Scientist: The target is a bacterial PIN-domain protein, predicted to bind nucleic acids: MANKTGIDTNVLVRYLTQDDDVQAKIASNFLENLTLENQGFINNVVIVELIWVLSRHYQKPREYIAMILDEILCMPIFTFENKILLTEVLHIYKNSHADFSDILIRKINELNGCQQTVTFDKRAYKQAGMMALTSDFK

The starting binder is a nanobody: EVQLVESGGGLVQAGGSLRLSCAASGSFSLLNNMRWYRQAPGKQRELVASINIVDSTKYVDSVKGRFTISRDNAENTLYLQMNSLKPEDTAVYYCWDKKLGLYNTKYWGQGTQVTVSS

The predicted pose of the binder on its target:
């Protein structure tokens, strides 16, 4: 029976940036000891938070973030809430200007039977396939 | 399955410059830092510089201000720009990568000789 350990965003950030020597060494040791029998679990919240950190705090471009996500998704030592969903969302992200989180919200809602996702956010309804919420909505 | 190939070494007079390149036949890991090491005759191999996923860099004190590590992810290449070279920089320079995964494999290049004459 495989064990899973949930991974919080800051563990990934310390590993990737090495910005705290002590915590980065601890994170590196933890991640490097993951196996098929003892995998790291990364939920959707952590994925979204990691993207936010890389884009907002470290100002990394979309193409670079997409390459990082591709590598994370392909690692056999990681498991996810829904890898197929994340892979599809990443594909849409690469081929659009939409925010990753907006695409993910829409796709999760579709999987749960929602006919549409409403929003006030202009980028979300113009780029991510959501619908503008207006006073005319029925 | 990753091969690392360094180039750009050579003989240069003190005060000169060289730019080392390290090309990977597979892909560098984006999830680990990449490093340059060097080994002078009769000495142990030492870390020279590293660069992480967010382009944060670290250098050994003896090269700070003179060497610059960089990378080009599109070309899958790691660089070391070496300026104001000194005879004590004479060494074989190696690039290094590690793939995080089932085996955590470490990859070393064959090295490129840098010789700085006084």
């Amino acid at each position: 029976m495989a064990n899973k350990t949930g991974i919080d965003t800051n563990v990934l950030v310390r590993y990737l940036t090495q910005d705290d020597d002590v915590q980065a060494k601890i994170a590196s040791n933890f991640l490097e000891n993951l196996t098929l029998e003892n995998q790291g679990f990364i939920n959707n919240v952590v994925i979204v938070e990691l993207i936010w950190v890389l884009s907002r705090h470290y100002q990394k471009p979309r193409e670079y973030i997409a390459m990082i996500l591709d590598e994370i998704l392909c690692m056999p030592i990681f498991t996810f809430e829904n890898k197929i969903l994340l892979t599809e969302v990443l594909h849409i992200y690469k081929n659009s200007h939409a925010d990753f989180s907006d695409i993910l919200i829409r796709k999760i809602n579709e999987l749960n039977g929602c006919q549409q996702t409403v929003t006030f956010d202009k980028r979300a309804y113009k780029q991510a396939g959501m619908m503008a919420l207006t006073s005319d909505f029925k | 399955e990753v091969q690392l190939v360094e180039s750009g070494g050579g003989l240069v007079q003190a005060g000169g410059s060289l730019r080392l390149s390290c090309a990977a036949s597979g892909s560098f890991s984006l999830l680990n830092n990449m490093r340059w090491y060097r080994q002078a005759p009769g000495k142990q191999r030492e870390l020279v510089a590293s660069i992480n996923i967010v382009d944060s860099t670290k250098y050994v004190d003896s090269v700070k201000g003179r060497f610059t590590i960089s990378r080009d992810n599109a070309e899958n290449t790691l660089y070391l720009q070496m300026n104001s070279l000194k005879p004590e920089d004479t060494a074989v320079y190696y690039c290094w990568d590690k793939k995080l995964g089932l085996y955590n494999t470490k990859y070393w290049g064959q090295g490129t000789q840098v010789t700085v004459s006084s």

With each chain numbered sequentially, how does it sit?

Colleague: The structures and outcomes here all come from computation, with nothing measured in an experiment. In the binder's CDR1, L30 and L31 lie against a largely hydrophobic helical surface that includes target L16, M67, I72 and M75. CDR2 meets target L16 to Q18, flanked by salt bridges to target K60 and D21. CDR3 covers target E32 and the loop from M75 to I77.

Scientist: What do L30V, N52S, I53V and N104S do together?

Colleague: They are predicted to be advantageous, and this design becomes the template for further mutations. Binder S52 hydrogen-bonds to the backbone of target L16 as well as T17, while binder V53 and V54 gain backbone bonds to that same leucine. Binder V30 trades a hydrogen bond for wider packing, and S104 nearly lets go of target E32. A closer CDR2 fit may explain the gain, but no mutation can be credited alone.

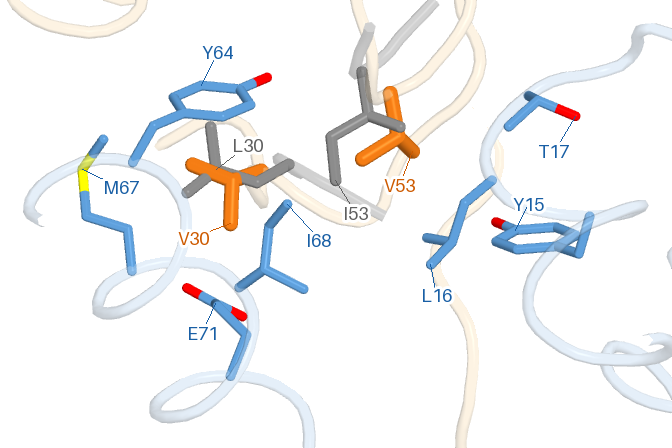
I53V and L30V near target L16, Y64, M67, I68 and E71, with old side chains gray, new ones orange and target residues blue. Here and below, any dashes link polar atoms that lie close in one sampled model; some don't hold up in repeat predictions, and the text doesn't count them.

Scientist: What about N32P?

Colleague: It is predicted to be severely damaging. Proline rests on target Y15, which the template's asparagine only grazes, but binder L31 and N33 both lose their hydrogen bonds to that tyrosine. The rigid ring probably distorts CDR1.

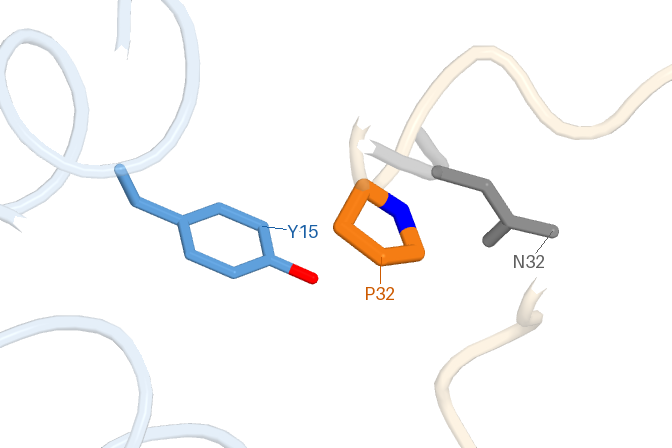
N32P beside target Y15.

Scientist: And S52D?

Colleague: The prediction is again very damaging. Aspartate still touches target T17 but loses serine's bonds to the backbone of target L16 and T17. A likely reason is that a carboxylate cannot donate hydrogen bonds as a hydroxyl does, and is costly to bury.

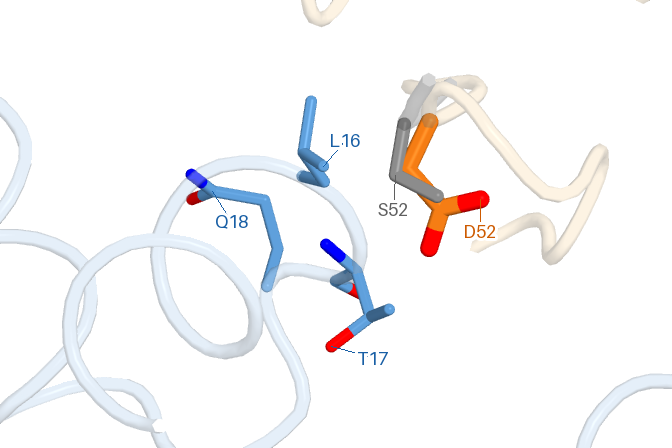
S52D with target L16, T17 and Q18.

Scientist: How does D55S fare?

Colleague: It is predicted to be tolerated, with no real change, so the template stays. The salt bridge to target K60 goes, as does the hydrogen bond from binder R71 to target Y64. Neither seems essential here.

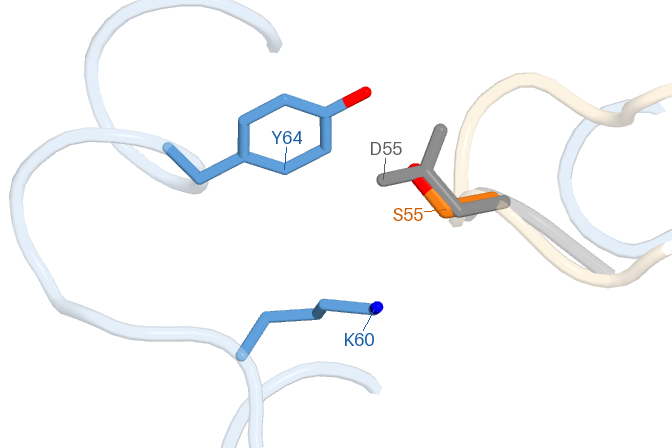
D55S near target K60 and Y64.

Scientist: What happens with S29H?

Colleague: This comes out as tolerated, without benefit, and is not kept. Histidine gives up serine's hydrogen bond to target E71, while binder L31 gains contact with target I68. Either the bond matters little or the packing offsets its loss.

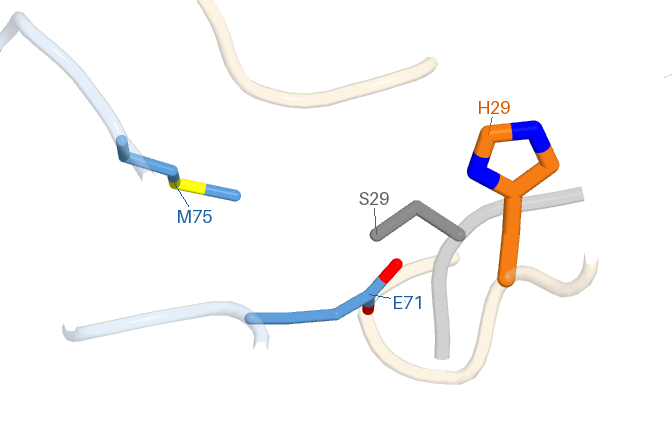
S29H alongside target E71 and M75.

Scientist: And L102A, in CDR3?

Colleague: Alanine is predicted to be tolerated, leaving the design about level. It gives up leucine's contacts with target L36 and P76, which suggests that this patch contributes little. The template retains leucine.

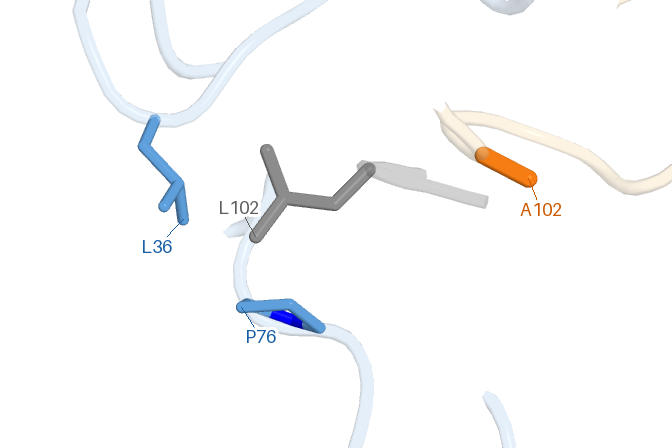
L102A with target L36 and P76.

Scientist: What does N33L do?

Colleague: It is predicted to be advantageous and joins the template. Asparagine hydrogen-bonds to the backbone of target Y15 and touches Q18, whereas leucine packs against both residues. Nonpolar contact with the tyrosine appears to be worth more than the bond it replaces.

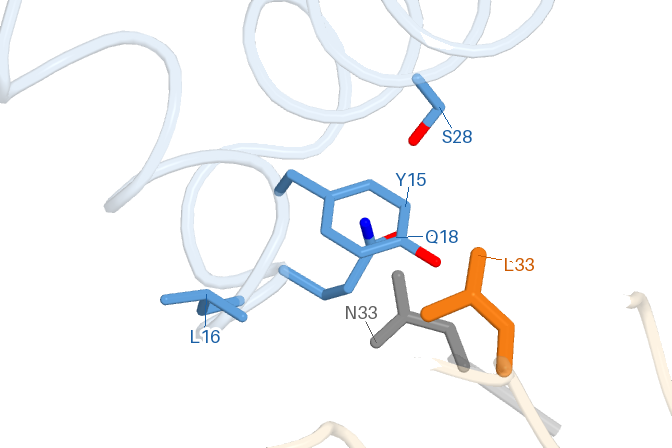
N33L among target Y15, L16, Q18 and S28.

Scientist: How about combining L33T, V54I, S56F and L100F?

Colleague: That design is predicted to be highly damaging. The larger binder residues I54, F56 and F100 all find new contacts, but T33 loses target Y15, V30 loses target Y64 and I68, and the salt bridge to target K60 breaks. The added bulk may disturb the fit, though the blame cannot be divided among the mutations.

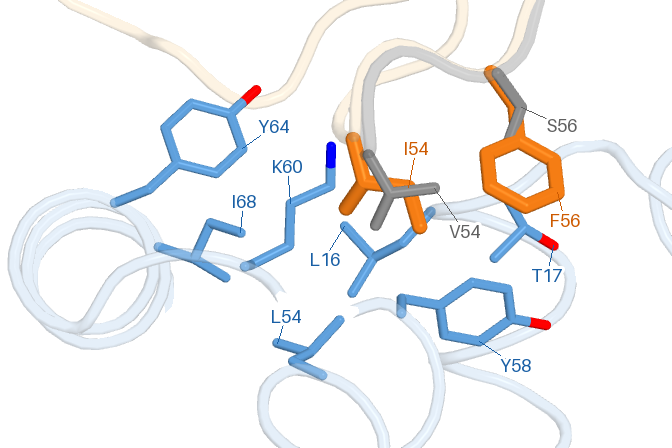
V54I and S56F near target L16, T17, Y58, K60 and Y64.

Scientist: What about K98H?

Colleague: It is tolerated in the prediction, but no better, so lysine stays. Histidine replaces the salt bridge to target E32 with a hydrogen bond and still lies against it. A neutral polar partner apparently suffices.

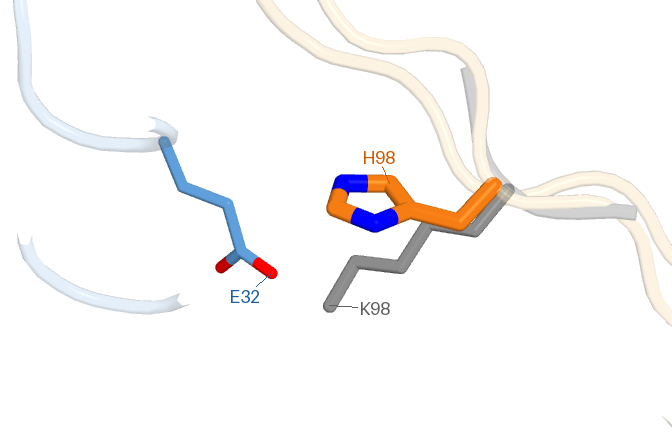
K98H beside target E32.

Scientist: And K99R?

Colleague: This mutation is predicted to be advantageous and is carried forward. Neither side chain has a stable contact with the target, so direct contacts do not explain it. Elsewhere, binder F28 gains target M67, binder V30 gains a backbone hydrogen bond to target E71, and binder L31 shifts from target I72 to I68. The effect may be indirect, through how the loops settle.

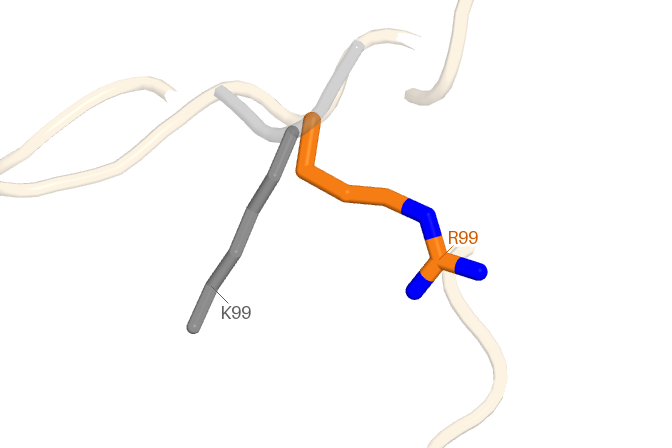
K99R, with no target residue near enough to be drawn.

Scientist: How does S56R turn out?

Colleague: It is predicted to be tolerated, with nothing gained overall, and is left out. Serine only brushes the target, while arginine bonds to the backbone of target Q18 and leans on D19. Binder K58 loses its own packing on that aspartate, so the changes may cancel.

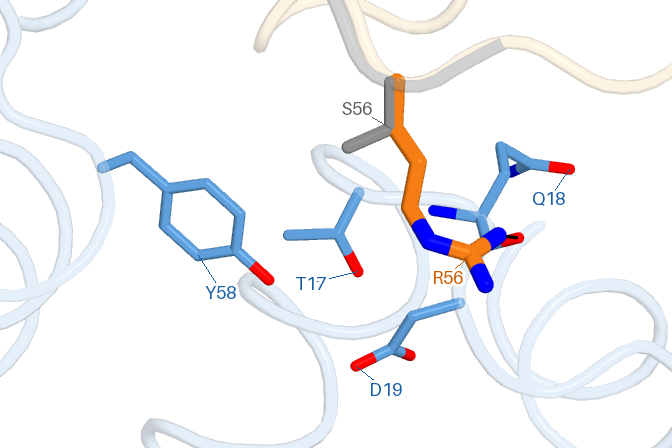
S56R with target T17, Q18, D19 and Y58.

Scientist: What comes of L33V, R35K, K58I and L100Q?

Colleague: Together they are predicted to be strongly damaging. Binder V33 no longer reaches target Y15. Binder I58 loses lysine's salt bridge to target D21 and its bonds to the backbone of target Q18 and D19. The polar Q100 keeps only part of leucine's packing, and binder position 35 has no lasting contact either way. Any of these losses could contribute.

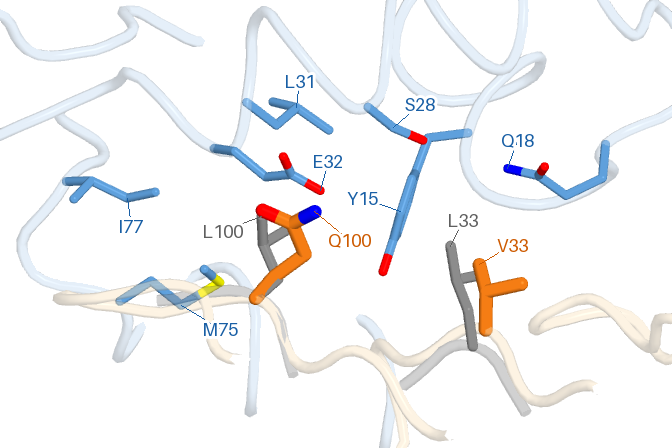
L100Q and L33V near target Y15, Q18, L31, E32, M75 and I77.

Scientist: And L102V?

Colleague: Valine is predicted to be tolerated, making little difference, and the template is unchanged. It holds target L36 and P76 but drops T35 and I77. As with alanine, trimming this side chain seems to cost little.

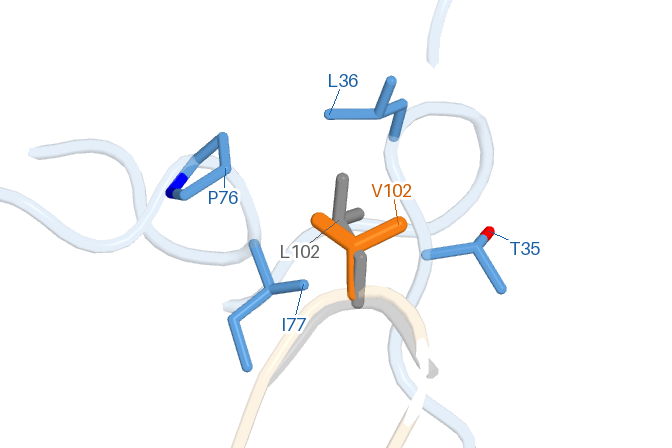
L102V alongside target T35, L36, P76 and I77.

Scientist: What does S52I do?

Colleague: The predicted effect is severely damaging. Isoleucine touches target Y15 and L16, but its side chain cannot form serine's hydrogen bonds, and binder F28 and V30 lose packing too. Taken with the aspartate result, this suggests that the site needs a small hydrogen-bond donor.

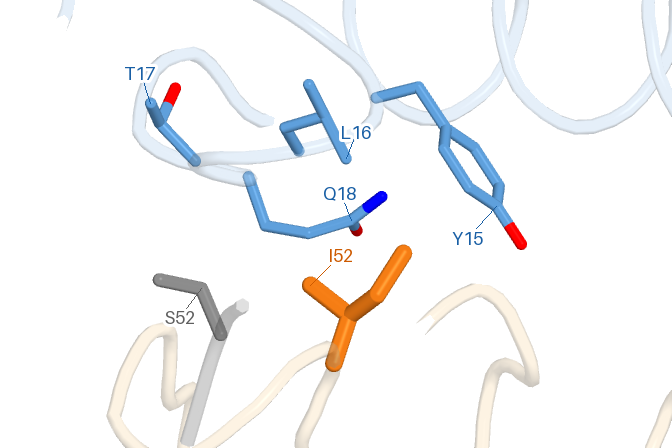
S52I beside target Y15, L16, T17 and Q18.

Scientist: How about S29E, V30T, L31Y and S104R?

Colleague: This set is predicted to be very damaging. Binder E29 and T30 hardly reach the target, and Y31 meets target M67 in place of I68, E71 and M75, losing the backbone bond to target Y15. Binder R104 adds a bond to the backbone of target L31. CDR1 seems to be dislodged, perhaps by tyrosine's bulk or by repulsion between binder E29 and target E71, but neither cause is isolated.

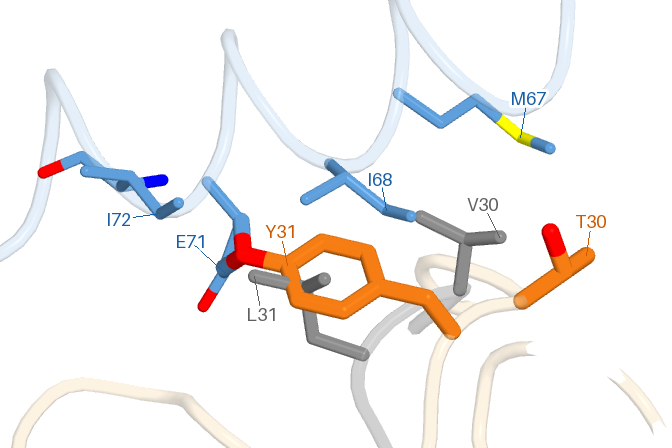
L31Y and V30T near target M67, I68, E71 and I72, with the old binder laid onto the new pose.

Scientist: What about F28I, S52Y, D55W and G101T?

Colleague: These too are predicted to be highly damaging. Binder I28 loses target M67, Y52 loses serine's hydrogen bonds, W55 touches target K60 without a salt bridge, and binder T101 makes no consistent contact. Replacing the serine is a plausible cause, given the single mutations there, although the others may add to it.

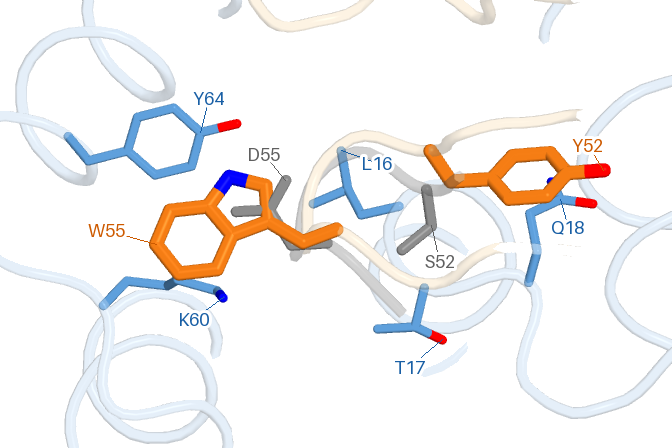
S52Y and D55W with target L16, T17, Q18, K60 and Y64.

Scientist: And L33F?

Colleague: Phenylalanine is predicted to be damaging, though less drastically. Like leucine, it contacts target Y15 and Q18, but the backbone hydrogen bond of binder L31 switches from target Y15 to E71. The larger ring may nudge the loop out of position.

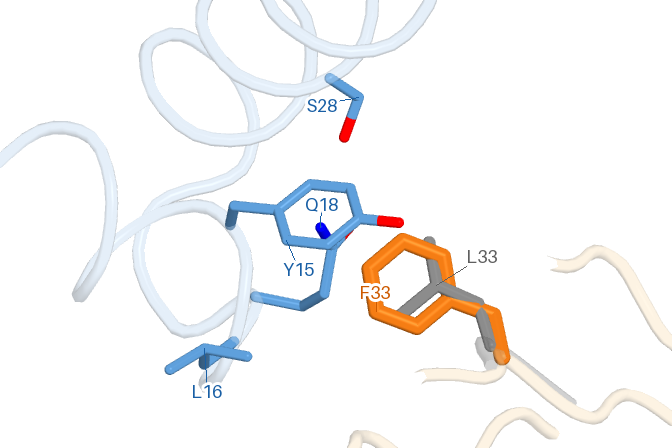
L33F among target Y15, L16, Q18 and S28.

Scientist: How does L31M fare?

Colleague: It is predicted to be tolerated, on a par with the template, and is not adopted. Methionine keeps target I68, E71 and M75 and adds I72, while the backbone bond to target Y15 goes. A flexible hydrophobic side chain seems an adequate substitute.

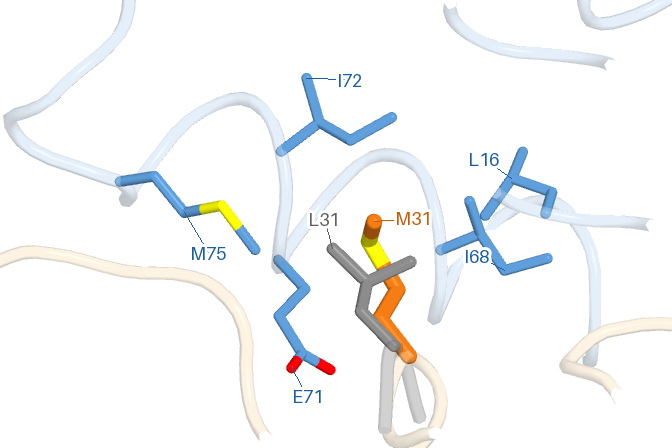
L31M near target L16, I68, E71, I72 and M75.

Scientist: Which design is best overall?

Colleague: The template carrying L30V, N33L, N52S, I53V, K99R and N104S. Together these are predicted to be highly advantageous over the start, and the interface is modelled with confidence. Its sequence is: EVQLVESGGGLVQAGGSLRLSCAASGSFSVLNLMRWYRQAPGKQRELVASISVVDSTKYVDSVKGRFTISRDNAENTLYLQMNSLKPEDTAVYYCWDKRLGLYSTKYWGQGTQVTVSS

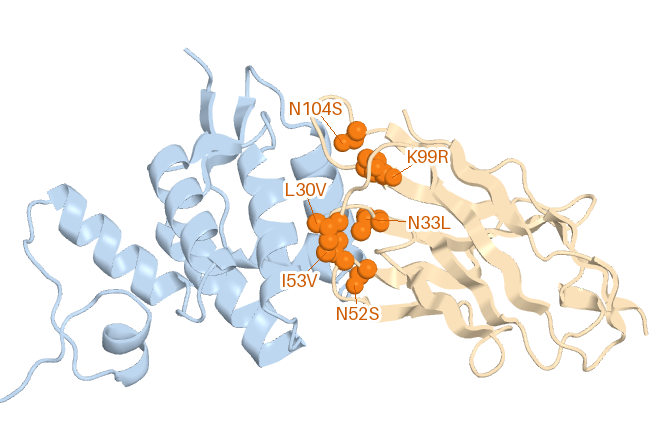
The whole final complex, with the target pale blue, the binder pale orange and side chains that differ from the start as orange spheres.

Scientist: So what does this target want from a binder?

Colleague: The predictions favor a close fit around target Y15 to Q18. Binder position 52 is best as serine, bonded to the target backbone, with V53 and V54 pairing their backbones with target L16. Binder position 33 favors a medium-sized aliphatic side chain against target Y15, with leucine ahead of asparagine and phenylalanine.

They also favor hydrophobic residues at binder positions 30 and 31, against the target helix bearing I68 and E71. Binder K58 and L100 look worth keeping, though that evidence comes from combined mutations, and R99 helps for unclear reasons. Binder positions 29, 55, 56, 98 and 102 accept the single substitutions tried. The things to avoid in the binder are proline at 32, acidic or bulky residues at 52, and extra bulk that adds contacts at the expense of the CDR1 fit.